A phenylalanine on a beta strand offers its aromatic ring to any protein approaching this site on the target, a bacterial HicB-like antitoxin domain-containing protein. Around it lie hydrophobic side chains, a loop of small residues and a scattering of charges. The binder facing it is an antibody Fv, with its VH and VL chains each numbered sequentially. All structures and binding outcomes here are computed predictions, and none comes from an experiment.

Target sequence: MMNSRHLQYNVIFRPEPEGGFTALVPSLAGCISFGKDLSKAKEMIIDAIQGYLASLQKHGEPIPSDDENFVSSISIPKSLKAHYA

Starting design: VH: DVQLQESGPSLVKPSQTLSLTCSVTGDSISRGYWSWIRKFPGNRLEYMGYVDSSGDAYYNPSLKSRISITRDTSKNQYYLDLNSVTTEDTATYYCANKNFDYWGQGTLVTVSA VL: DIVLTQSPATLSVTPGNSVSLSCRASQSVDKYLHWYQQKSHESPRLLIKYASTRESGIPSRFSGSGSGTDFTLSINSVETEDFGMYFCQQLYRRPFTFGGGTKLEIK

This is the structural model for those sequences.
């Protein structure tokens, strides 16, 4: 049951080789942020989401959400190969 | 109607510091990321770095020991300093916002003795 | 750094015909790829954002497709004002590198 006052968005945090994290929101195309640590990256992506949603609302565009989404990990054997172009 | 405009010297001598200003109108530099990009003769574009809403900067590793990007939120401006320039730093320098939908007009900087 | 390879380097076309420009990334950039047009003495103009979303004000004859490593900019019925340089840029991983460009010229 989704609450219209409570929107959820799944965020991917990718550690960077130089340190810090990239944060991405797959359901919101172009919603991406960076932070020097996980706490900063979370802060930055929350701000980016809020700005993204405000833009959608201003332009009368539909507001997507991840309220009904379920995230899981699926393991694939290393021996899987692509043998064509 | 966001507008960005680069300003600074058009000629810099080798070994000196290249310093540019990007003036922003129509948006606050207190939010988002604010970038510098340069285009070399021969049409090669290089991403240089950005300053974020907290004043933290990211620098392309190819430039890290020479580059500084800073801002002044009270003037709504951000800055590029590139140290120890050579003739290979001759390029058109652009500022751009986070989404790269707004760019400055570009300023040609020539590095010559 | 993620390397973006654009091909061909130069593409000659008669106005009215359709063309496709290629951008290939050295590793996956998902859909985080922009396309730009740049004419002489102008700033880059954003055409397509995030692989396939047309920027506001861009004619519908421009379209983008692809994801991962292989991306295409298509121009249906090229017009004389479309001649110039075209660049791709990835925004998946810093530094946000650009391709070497494709020059679109009149045949």
């Amino acid at each position: 049951m989704m609450n219209s006052r409570h929107l959820q968005y799944n965020v991917i945090f990718r550690p960077e080789p130089e340190g810090g994290f990239t944060a991405l929101v797959p359901s919101l195309a172009g919603c991406i942020s960076f932070g020097k640590d996980l706490s900063k990256a979370k802060e930055m992506i929350i701000d980016a989401i809020q700005g993204y949603l405000a833009s959608l609302q201003k332009h009368g565009e539909p507001i997507p959400s991840d309220d009904e989404n379920f995230v899981s990990s699926i393991s694939i054997p290393k021996s899987l190969k692509a043998h064509y172009a | 109607d966001v507008q960005l405009q680069e300003s600074g010297p058009s000629l810099v001598k080798p070994s000196q510091t290249l310093s540019l200003t990007c003036s922003v109108t129509g948006d606050s530099i207190s939010r988002g990321y604010w970038s510098w990009i340069r285009k070399f003769p021969g049409n090669r574009l290089e991403y240089m770095g950005y300053v974020d809403s907290s004043g933290d900067a990211y620098y392309n590793p190819s430039l890290k020991s020479r580059i500084s990007i800073t801002r002044d939120t009270s003037k709504n401006q951000y800055y590029l300093d590139l140290n120890s320039v050579t003739t290979e730093d001759t390029a058109t320098y652009y500022c751009a916002n986070k989404n790269f939908d707004y760019w400055g007009q570009g300023t040609l900087v020539t590095v010559s003795a | 750094d993620i390397v973006l390879t654009q091909s061909p380097a130069t593409l000659s076309v008669t106005p009215g015909n359709s063309v496709s420009l290629s951008c290939r990334a050295s590793q996956s950039v998902d859909k985080y790829l922009h396309w730009y047009q740049q004419k002489s003495h102008e700033s880059p103009r954003l055409l397509i954002k995030y692989a396939s979303t047309r920027e506001s004000g861009i004619p519908s004859r421009f379209s983008g497709s692809g994801s991962g490593t292989d991306f295409t900019l298509s121009i249906n019925s090229v017009e004389t004002e479309d001649f110039g340089m075209y660049f791709c840029q990835q925004l998946y991983r810093r530094p946000f590198t650009f391709g070497g460009g494709t020059k679109l010229e009149i045949k």

That phenylalanine is target F34. In the starting model, VL reaches it and also covers target R14, L24, A29 and G30, while VH hydrogen bonds to the backbone of the F34 strand and meets the helix carrying target K40 and D47. Each variant is made from, and compared with, the best design so far, called the parent sequence.

What does VL R94L/F96M do? Both CDR-L3 residues rest against target F34, and R94 also forms a salt bridge with target E18.

Result: Predicted binding is reduced, and the parent sequence stays. The variant cannot be placed on the target with confidence, so its contacts are unknown. Losing the charge pair or the aromatic ring could be responsible.

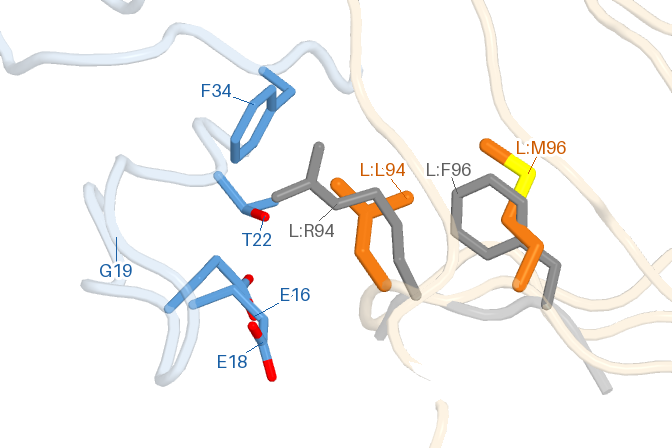
VL R94L/F96M near target E16, E18, T22 and F34, with old side chains in gray, new ones in orange and target residues in blue. Only one of the repeated predictions is pictured each time, with dashes for its possible hydrogen bonds; only those that persist from model to model count as bonds in the text.

How does VH N99W fare? This CDR-H3 asparagine has no consistent contact with the target.

Result: Predicted binding is essentially unchanged, so the mutation is not kept. The tryptophan reaches target Y52. Elsewhere, VH Y33 meets target M44, VH D56 pairs with target K36, and VL Y32 meets target G30. Extra contacts evidently do not guarantee a better prediction.

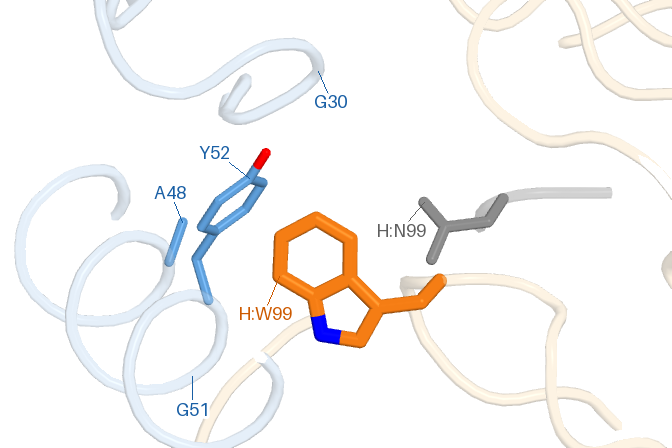
VH N99W beside target G30, A48, G51 and Y52.

What happens with VL L91F? The leucine, in CDR-L3, only grazes target I32.

Result: The variant is predicted to bind better and becomes the parent sequence. The phenylalanine lies against target G30 and I32, as does VL Y32 now. VH Y33 gains contact with target M44, while VL Y50 loses its hydrogen bond to the target G30 backbone. The larger ring probably fills space beside the glycine that leucine leaves open.

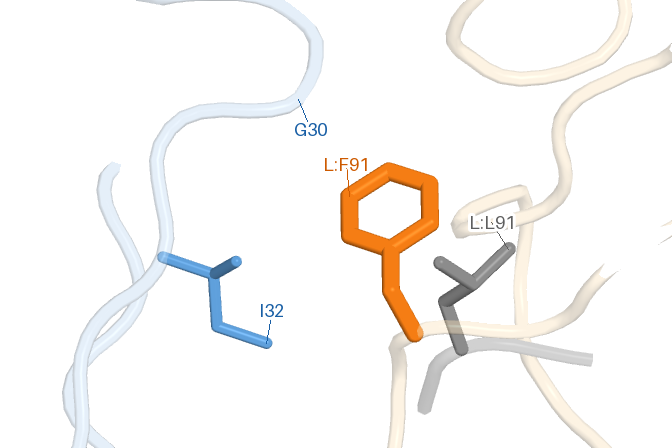
VL L91F with target G30 and I32.

What comes of VL F96W? It enlarges the CDR-L3 ring that sits against target F34.

Result: This is a poorer predicted binder and is set aside. The tryptophan makes no lasting contact with the target. Although it is aromatic too, its double ring may not fit where phenylalanine does.

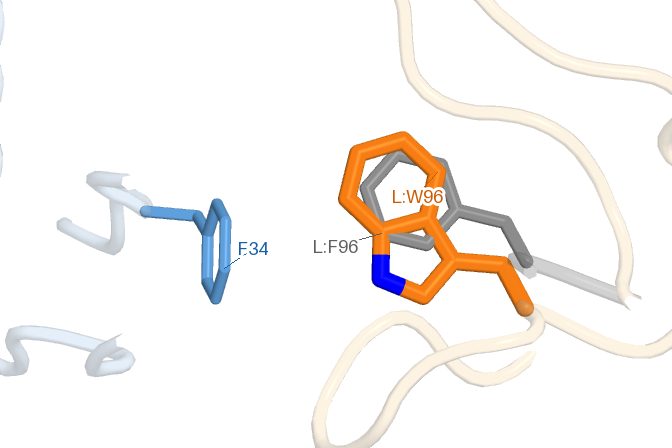
VL F96W next to target F34.

How does VH Y33R combine with VL F96Y? The CDR-H1 tyrosine touches target S33 and M44 and hydrogen bonds to the backbone of target F34, the residue that VL F96 leans on.

Result: Predicted binding stays about level, and the parent sequence is retained. The arginine just brushes target I32, the new VL tyrosine has no stable contact, and VH K98 loses its hydrogen bond to the target I32 backbone. The contacts do not explain why these losses are tolerated, and one mutation could be offsetting the other.

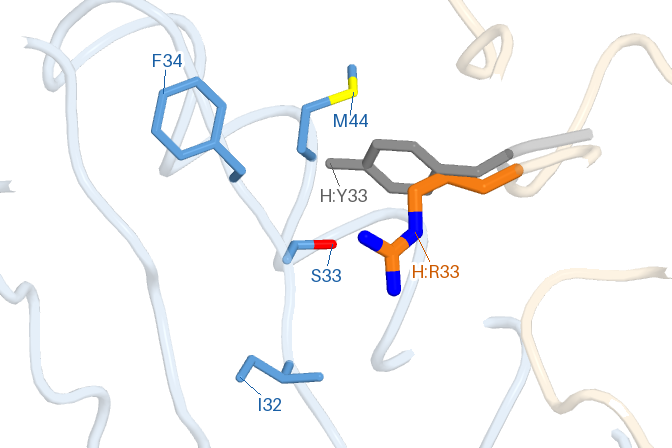
VH Y33R among target I32, S33, F34 and M44.

What is the effect of VL Y32N? This CDR-L1 tyrosine spreads across target L24, G30 and I32.

Result: The variant is expected to be a weaker binder, so the tyrosine stays. Asparagine does not hold contact with the target, and VL Y92 also comes away from target L24. A short polar side chain seems a poor substitute for a ring on this largely nonpolar patch.

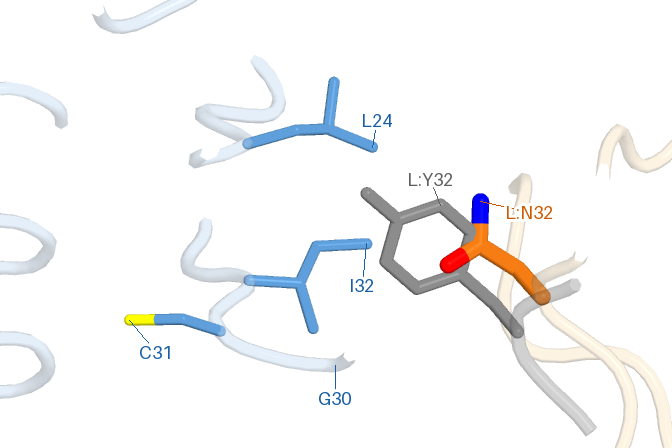
VL Y32N facing target L24, G30, C31 and I32.

What about VH D56N? The CDR-H2 aspartate forms a salt bridge with target K40, and asparagine has nearly the same shape but is neutral.

Result: It is predicted to bind worse and is dropped. The asparagine scarcely reaches target K40, and the salt bridge from VH D52 to that lysine disappears too. The charge at VH position 56 may help organize the loop around the lysine.

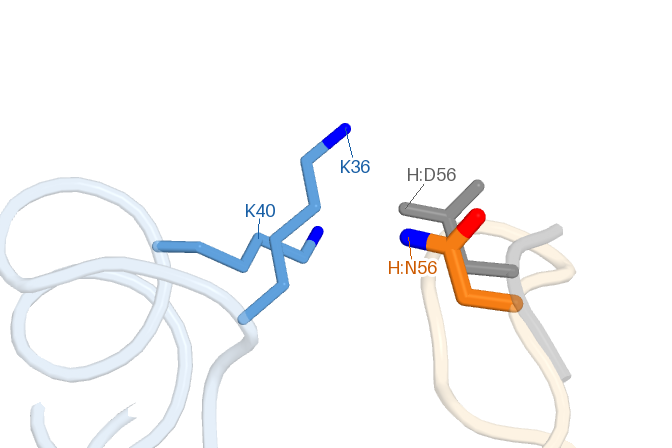
VH D56N with target K36 and K40.

How does the design respond to VL F96D? An acidic side chain takes the place of the ring touching target F34.

Result: Predicted binding is reduced, leaving the parent sequence in place. The aspartate finds no regular partner, and VL Y92 loses its packing and side-chain hydrogen bond with target R14. A small charged group is probably ill suited to an aromatic neighbor.

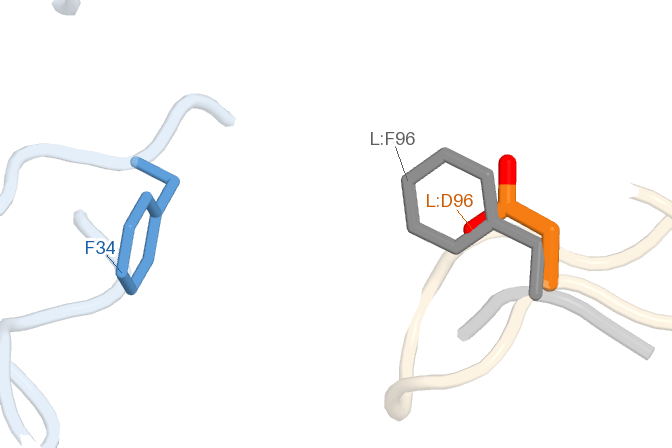
VL F96D beside target F34.

Does VH R31Y change anything? This CDR-H1 arginine pairs with target D47 in the starting model, but in the parent sequence it only skims target D47 and G51.

Result: Predicted binding is about the same, and the arginine is retained. The tyrosine likewise makes only glancing contact with target D47, which suggests a peripheral position where the side chain matters little.

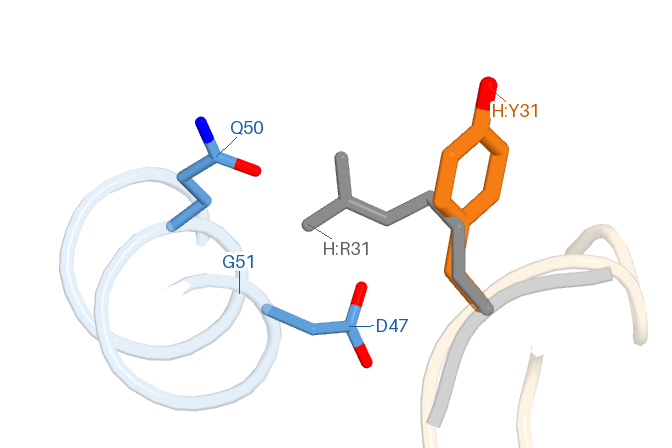
VH R31Y near target D47, Q50 and G51.

What follows from VH D52S together with VL Y92F? The CDR-H2 aspartate forms a salt bridge with target K40 and touches target M44. The CDR-L3 tyrosine lies against target R14 and L24, hydrogen bonding to R14 through both backbone and side chain.

Result: There is no clear change in predicted binding, and neither mutation is adopted. The serine hardly touches target M44, and VH S54 and D56 lose their bonds to target K40 as well. The phenylalanine keeps the packing and backbone hydrogen bond with target R14. Apparently neither the tyrosine hydroxyl nor the network around K40 is indispensable, though the mutations could mask each other.

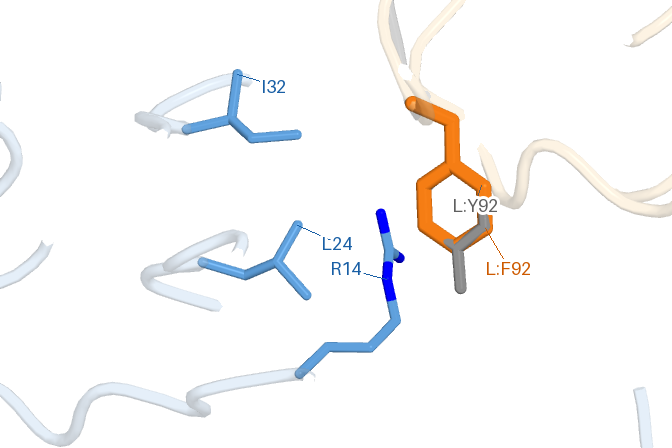
VL Y92F with target R14, L24 and I32.

Where does VL Y32S/F91L lead? Both rings cover target G30 and I32, with Y32 extending to target L24. Position 91 returns to its starting leucine.

Result: The variant is predicted to bind far worse and is discarded. The serine hydrogen bonds to the target G30 backbone, and the leucine only brushes target I32 and F34. The binder seems to shift: VH S53, VL K31 and VL R54 pick up target K40, A29 and H59, respectively, while VH D56, VH K98 and VL Y50 lose interactions with target K40, I32 and A29. Removing both rings probably takes away a hydrophobic anchor that the new contacts cannot replace.

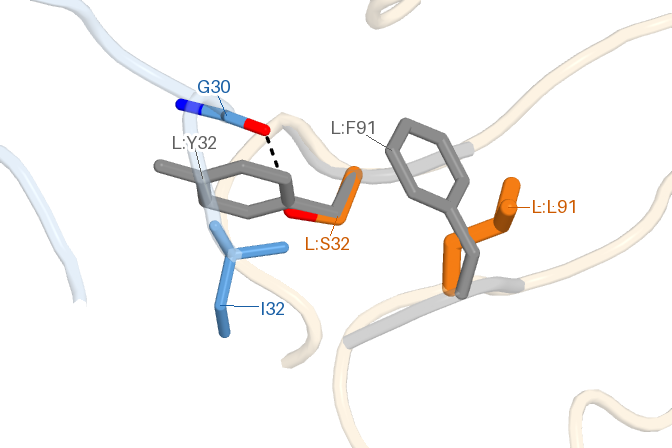
VL Y32S/F91L at target G30 and I32, with the old binder laid onto the new pose.

And VH Y33M with VL F91L? The tyrosine contacts target S33, M44 and the F34 backbone, while the phenylalanine covers target G30 and I32.

Result: This pair is inferior by the score and is not carried forward. The methionine has no persistent contact, and the leucine only just reaches target I32. Undoing the earlier gain at VL position 91 could be enough to explain the drop, so the methionine's own effect is unknown.

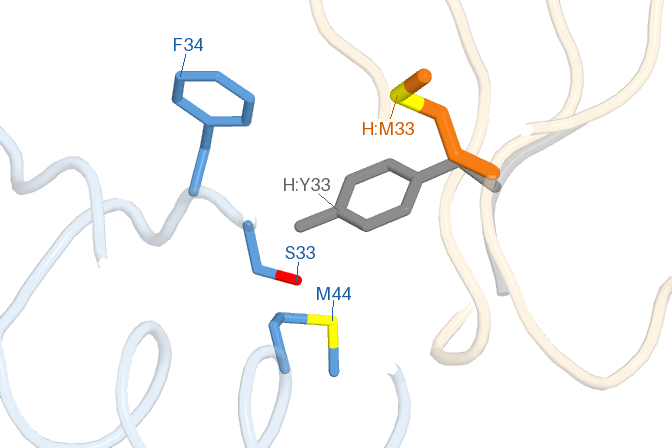
VH Y33M alongside target S33, F34 and M44.

What does VL Y50K bring? The CDR-L2 tyrosine rests on the target loop at A29 and G30.

Result: A weaker binder is expected, and the parent sequence stands. The lysine touches target G30 and hydrogen bonds to target Y52 and the A29 backbone. Across the interface, target K40 gains a hydrogen bond from VH S53 but loses its salt bridges to VH D52 and D56. A flexible, charged chain may cover the loop less well than a ring, and the changes at K40 may contribute.

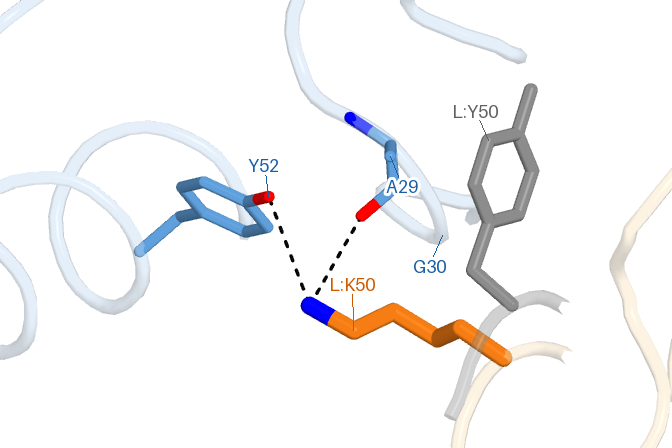
VL Y50K near target A29, G30 and Y52.

How does VL F96V compare? A small, branched hydrophobic residue replaces the ring against target F34.

Result: Valine gives a poorer predicted binder, so phenylalanine remains. It makes no dependable contact with the target and is probably too short to reach F34. Hydrophobic character alone appears insufficient here.

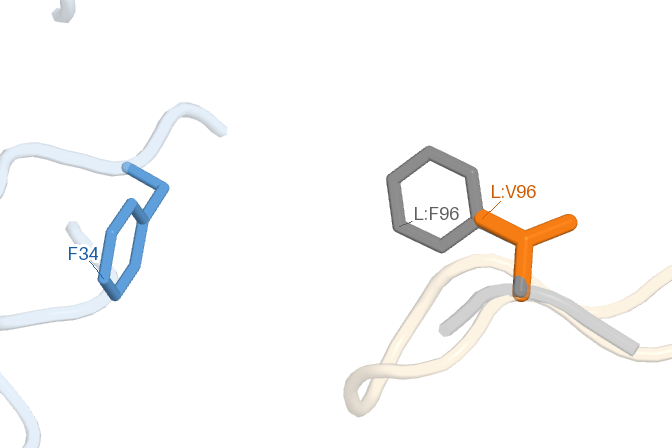
VL F96V with target F34.

What happens when VH N99W is paired with VL Y50H? The asparagine still has no regular target contact, and the tyrosine lies on target A29 and G30.

Result: Predicted binding is improved, and both mutations enter the parent sequence. The tryptophan settles against target C31 and Y52. The histidine keeps contact with target A29 and G30 and adds a hydrogen bond to the A29 backbone, plausibly combining a ring's coverage with a well-placed polar group. N99W alone made little difference in an earlier parent sequence, but neither mutation is isolated in this one, so the credit goes to the pair.

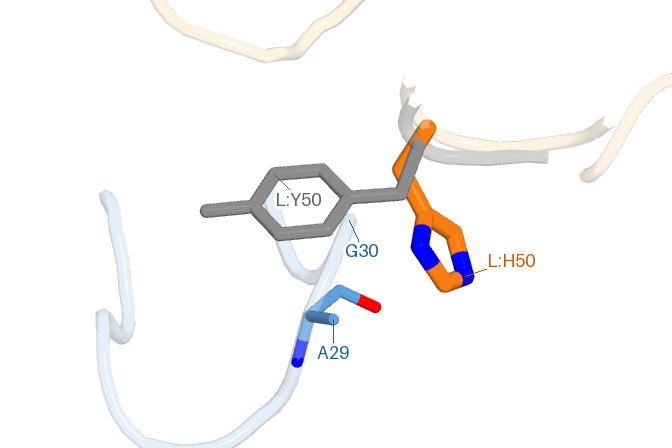
VL Y50H beside target A29 and G30.

What is the outcome of VH Y33Q? The tyrosine now lies against target S33, F34 and M44 and hydrogen bonds to the F34 backbone.

Result: The variant is expected to be a stronger binder and becomes the parent sequence. The glutamine itself has no consistent target contact, and the only gain elsewhere is VH D56 packing against target K40. The contacts do not readily explain the improvement. Perhaps a slimmer residue lets the neighboring loops settle more comfortably.

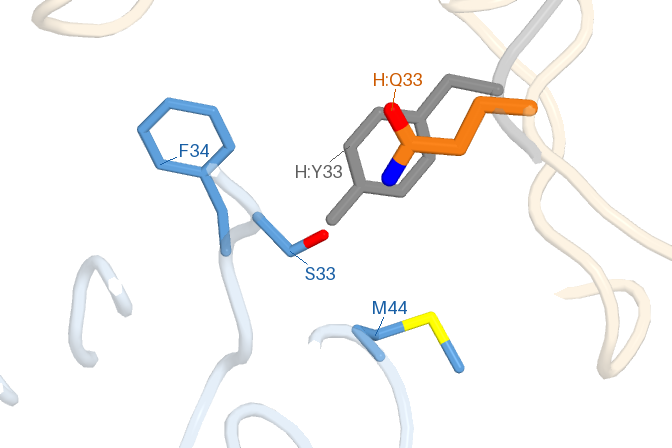
VH Y33Q with target S33, F34 and M44.

How does VH R31P play out? The arginine is in only faint contact with target D47, and proline constrains the backbone.

Result: Predicted binding is effectively unchanged, and the mutation is left out. Proline touches target D47 just as lightly. As with tyrosine here, the likely reason is that this side chain contributes little to the interface.

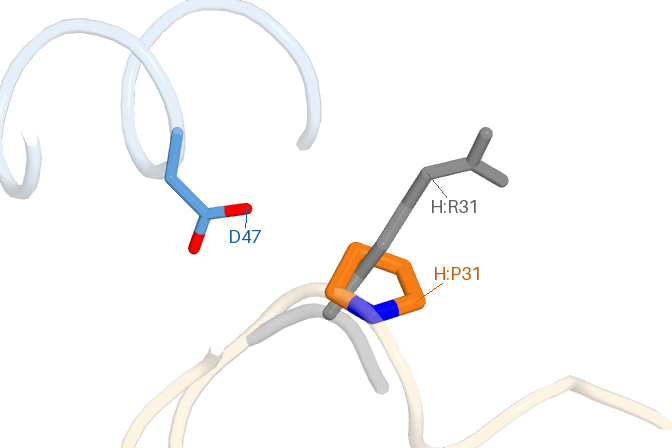
VH R31P next to target D47.

What does VL Y32K/Y92K do? Y32 covers target L24, G30 and I32, while Y92 lies against target R14 and L24 and hydrogen bonds to R14.

Result: Predicted binding is greatly reduced, and the parent sequence is kept. VL K32 retains contact only with target I32. VL K92 keeps the packing and backbone hydrogen bond with target R14 but brings a positive charge close to that arginine, and VH D56 no longer packs against target K40. Lost aromatic coverage and charge repulsion are both plausible causes, and their shares cannot be separated.

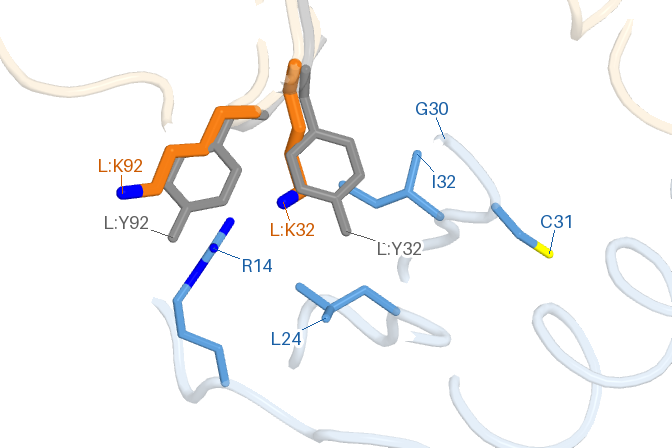
VL Y32K/Y92K among target R14, L24, G30, C31 and I32.

The best design overall carries VH Y33Q/N99W and VL Y50H/L91F. It is predicted to bind far better than the starting design, and its interface is modelled with confidence.

Final design: VH: DVQLQESGPSLVKPSQTLSLTCSVTGDSISRGQWSWIRKFPGNRLEYMGYVDSSGDAYYNPSLKSRISITRDTSKNQYYLDLNSVTTEDTATYYCANKWFDYWGQGTLVTVSA VL: DIVLTQSPATLSVTPGNSVSLSCRASQSVDKYLHWYQQKSHESPRLLIKHASTRESGIPSRFSGSGSGTDFTLSINSVETEDFGMYFCQQFYRRPFTFGGGTKLEIK

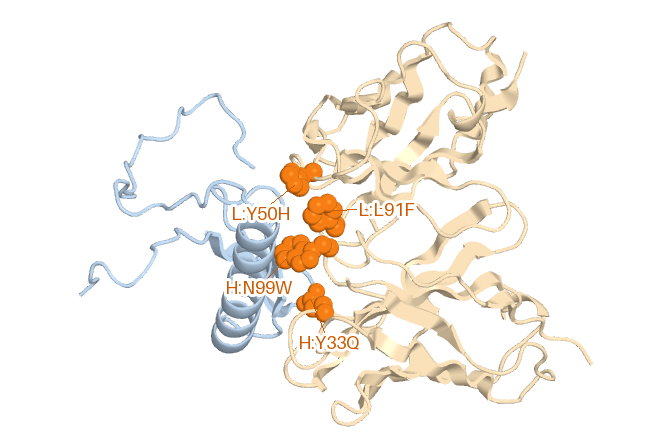
The whole final complex, with the target in pale blue, the binder in pale orange and the side chains that differ from the start as orange spheres.

Against this target, the predictions chiefly favor aromatic rings over the patch formed by target L24, G30 and I32, supplied by VL Y32 and F91. They also favor phenylalanine at VL position 96 against target F34. Tryptophan, aspartate and valine each reduce predicted binding there, and tyrosine breaks even in its only test, alongside VH Y33R. At VL position 92, a ring appears to suit target R14, with the hydroxyl seemingly optional. VL H50 and VH W99 are favored as a pair, the histidine on the target A29 and G30 loop and the tryptophan against target C31, A48 and Y52.

Polar contacts complete the final model. VH K98 hydrogen bonds to target S33 and the I32 backbone, though it is never varied, and VH D52, S54 and D56 gather around target K40. Aspartate is preferred to asparagine at VH position 56, even though one variant loses the K40 network at no clear predicted cost. VH position 31 tolerates quite different residues, and VH position 33 does better with glutamine than with a tyrosine that touches more of the target. What the predictions most discourage is trading the VL rings at the interface for small or charged side chains, especially more than one at a time.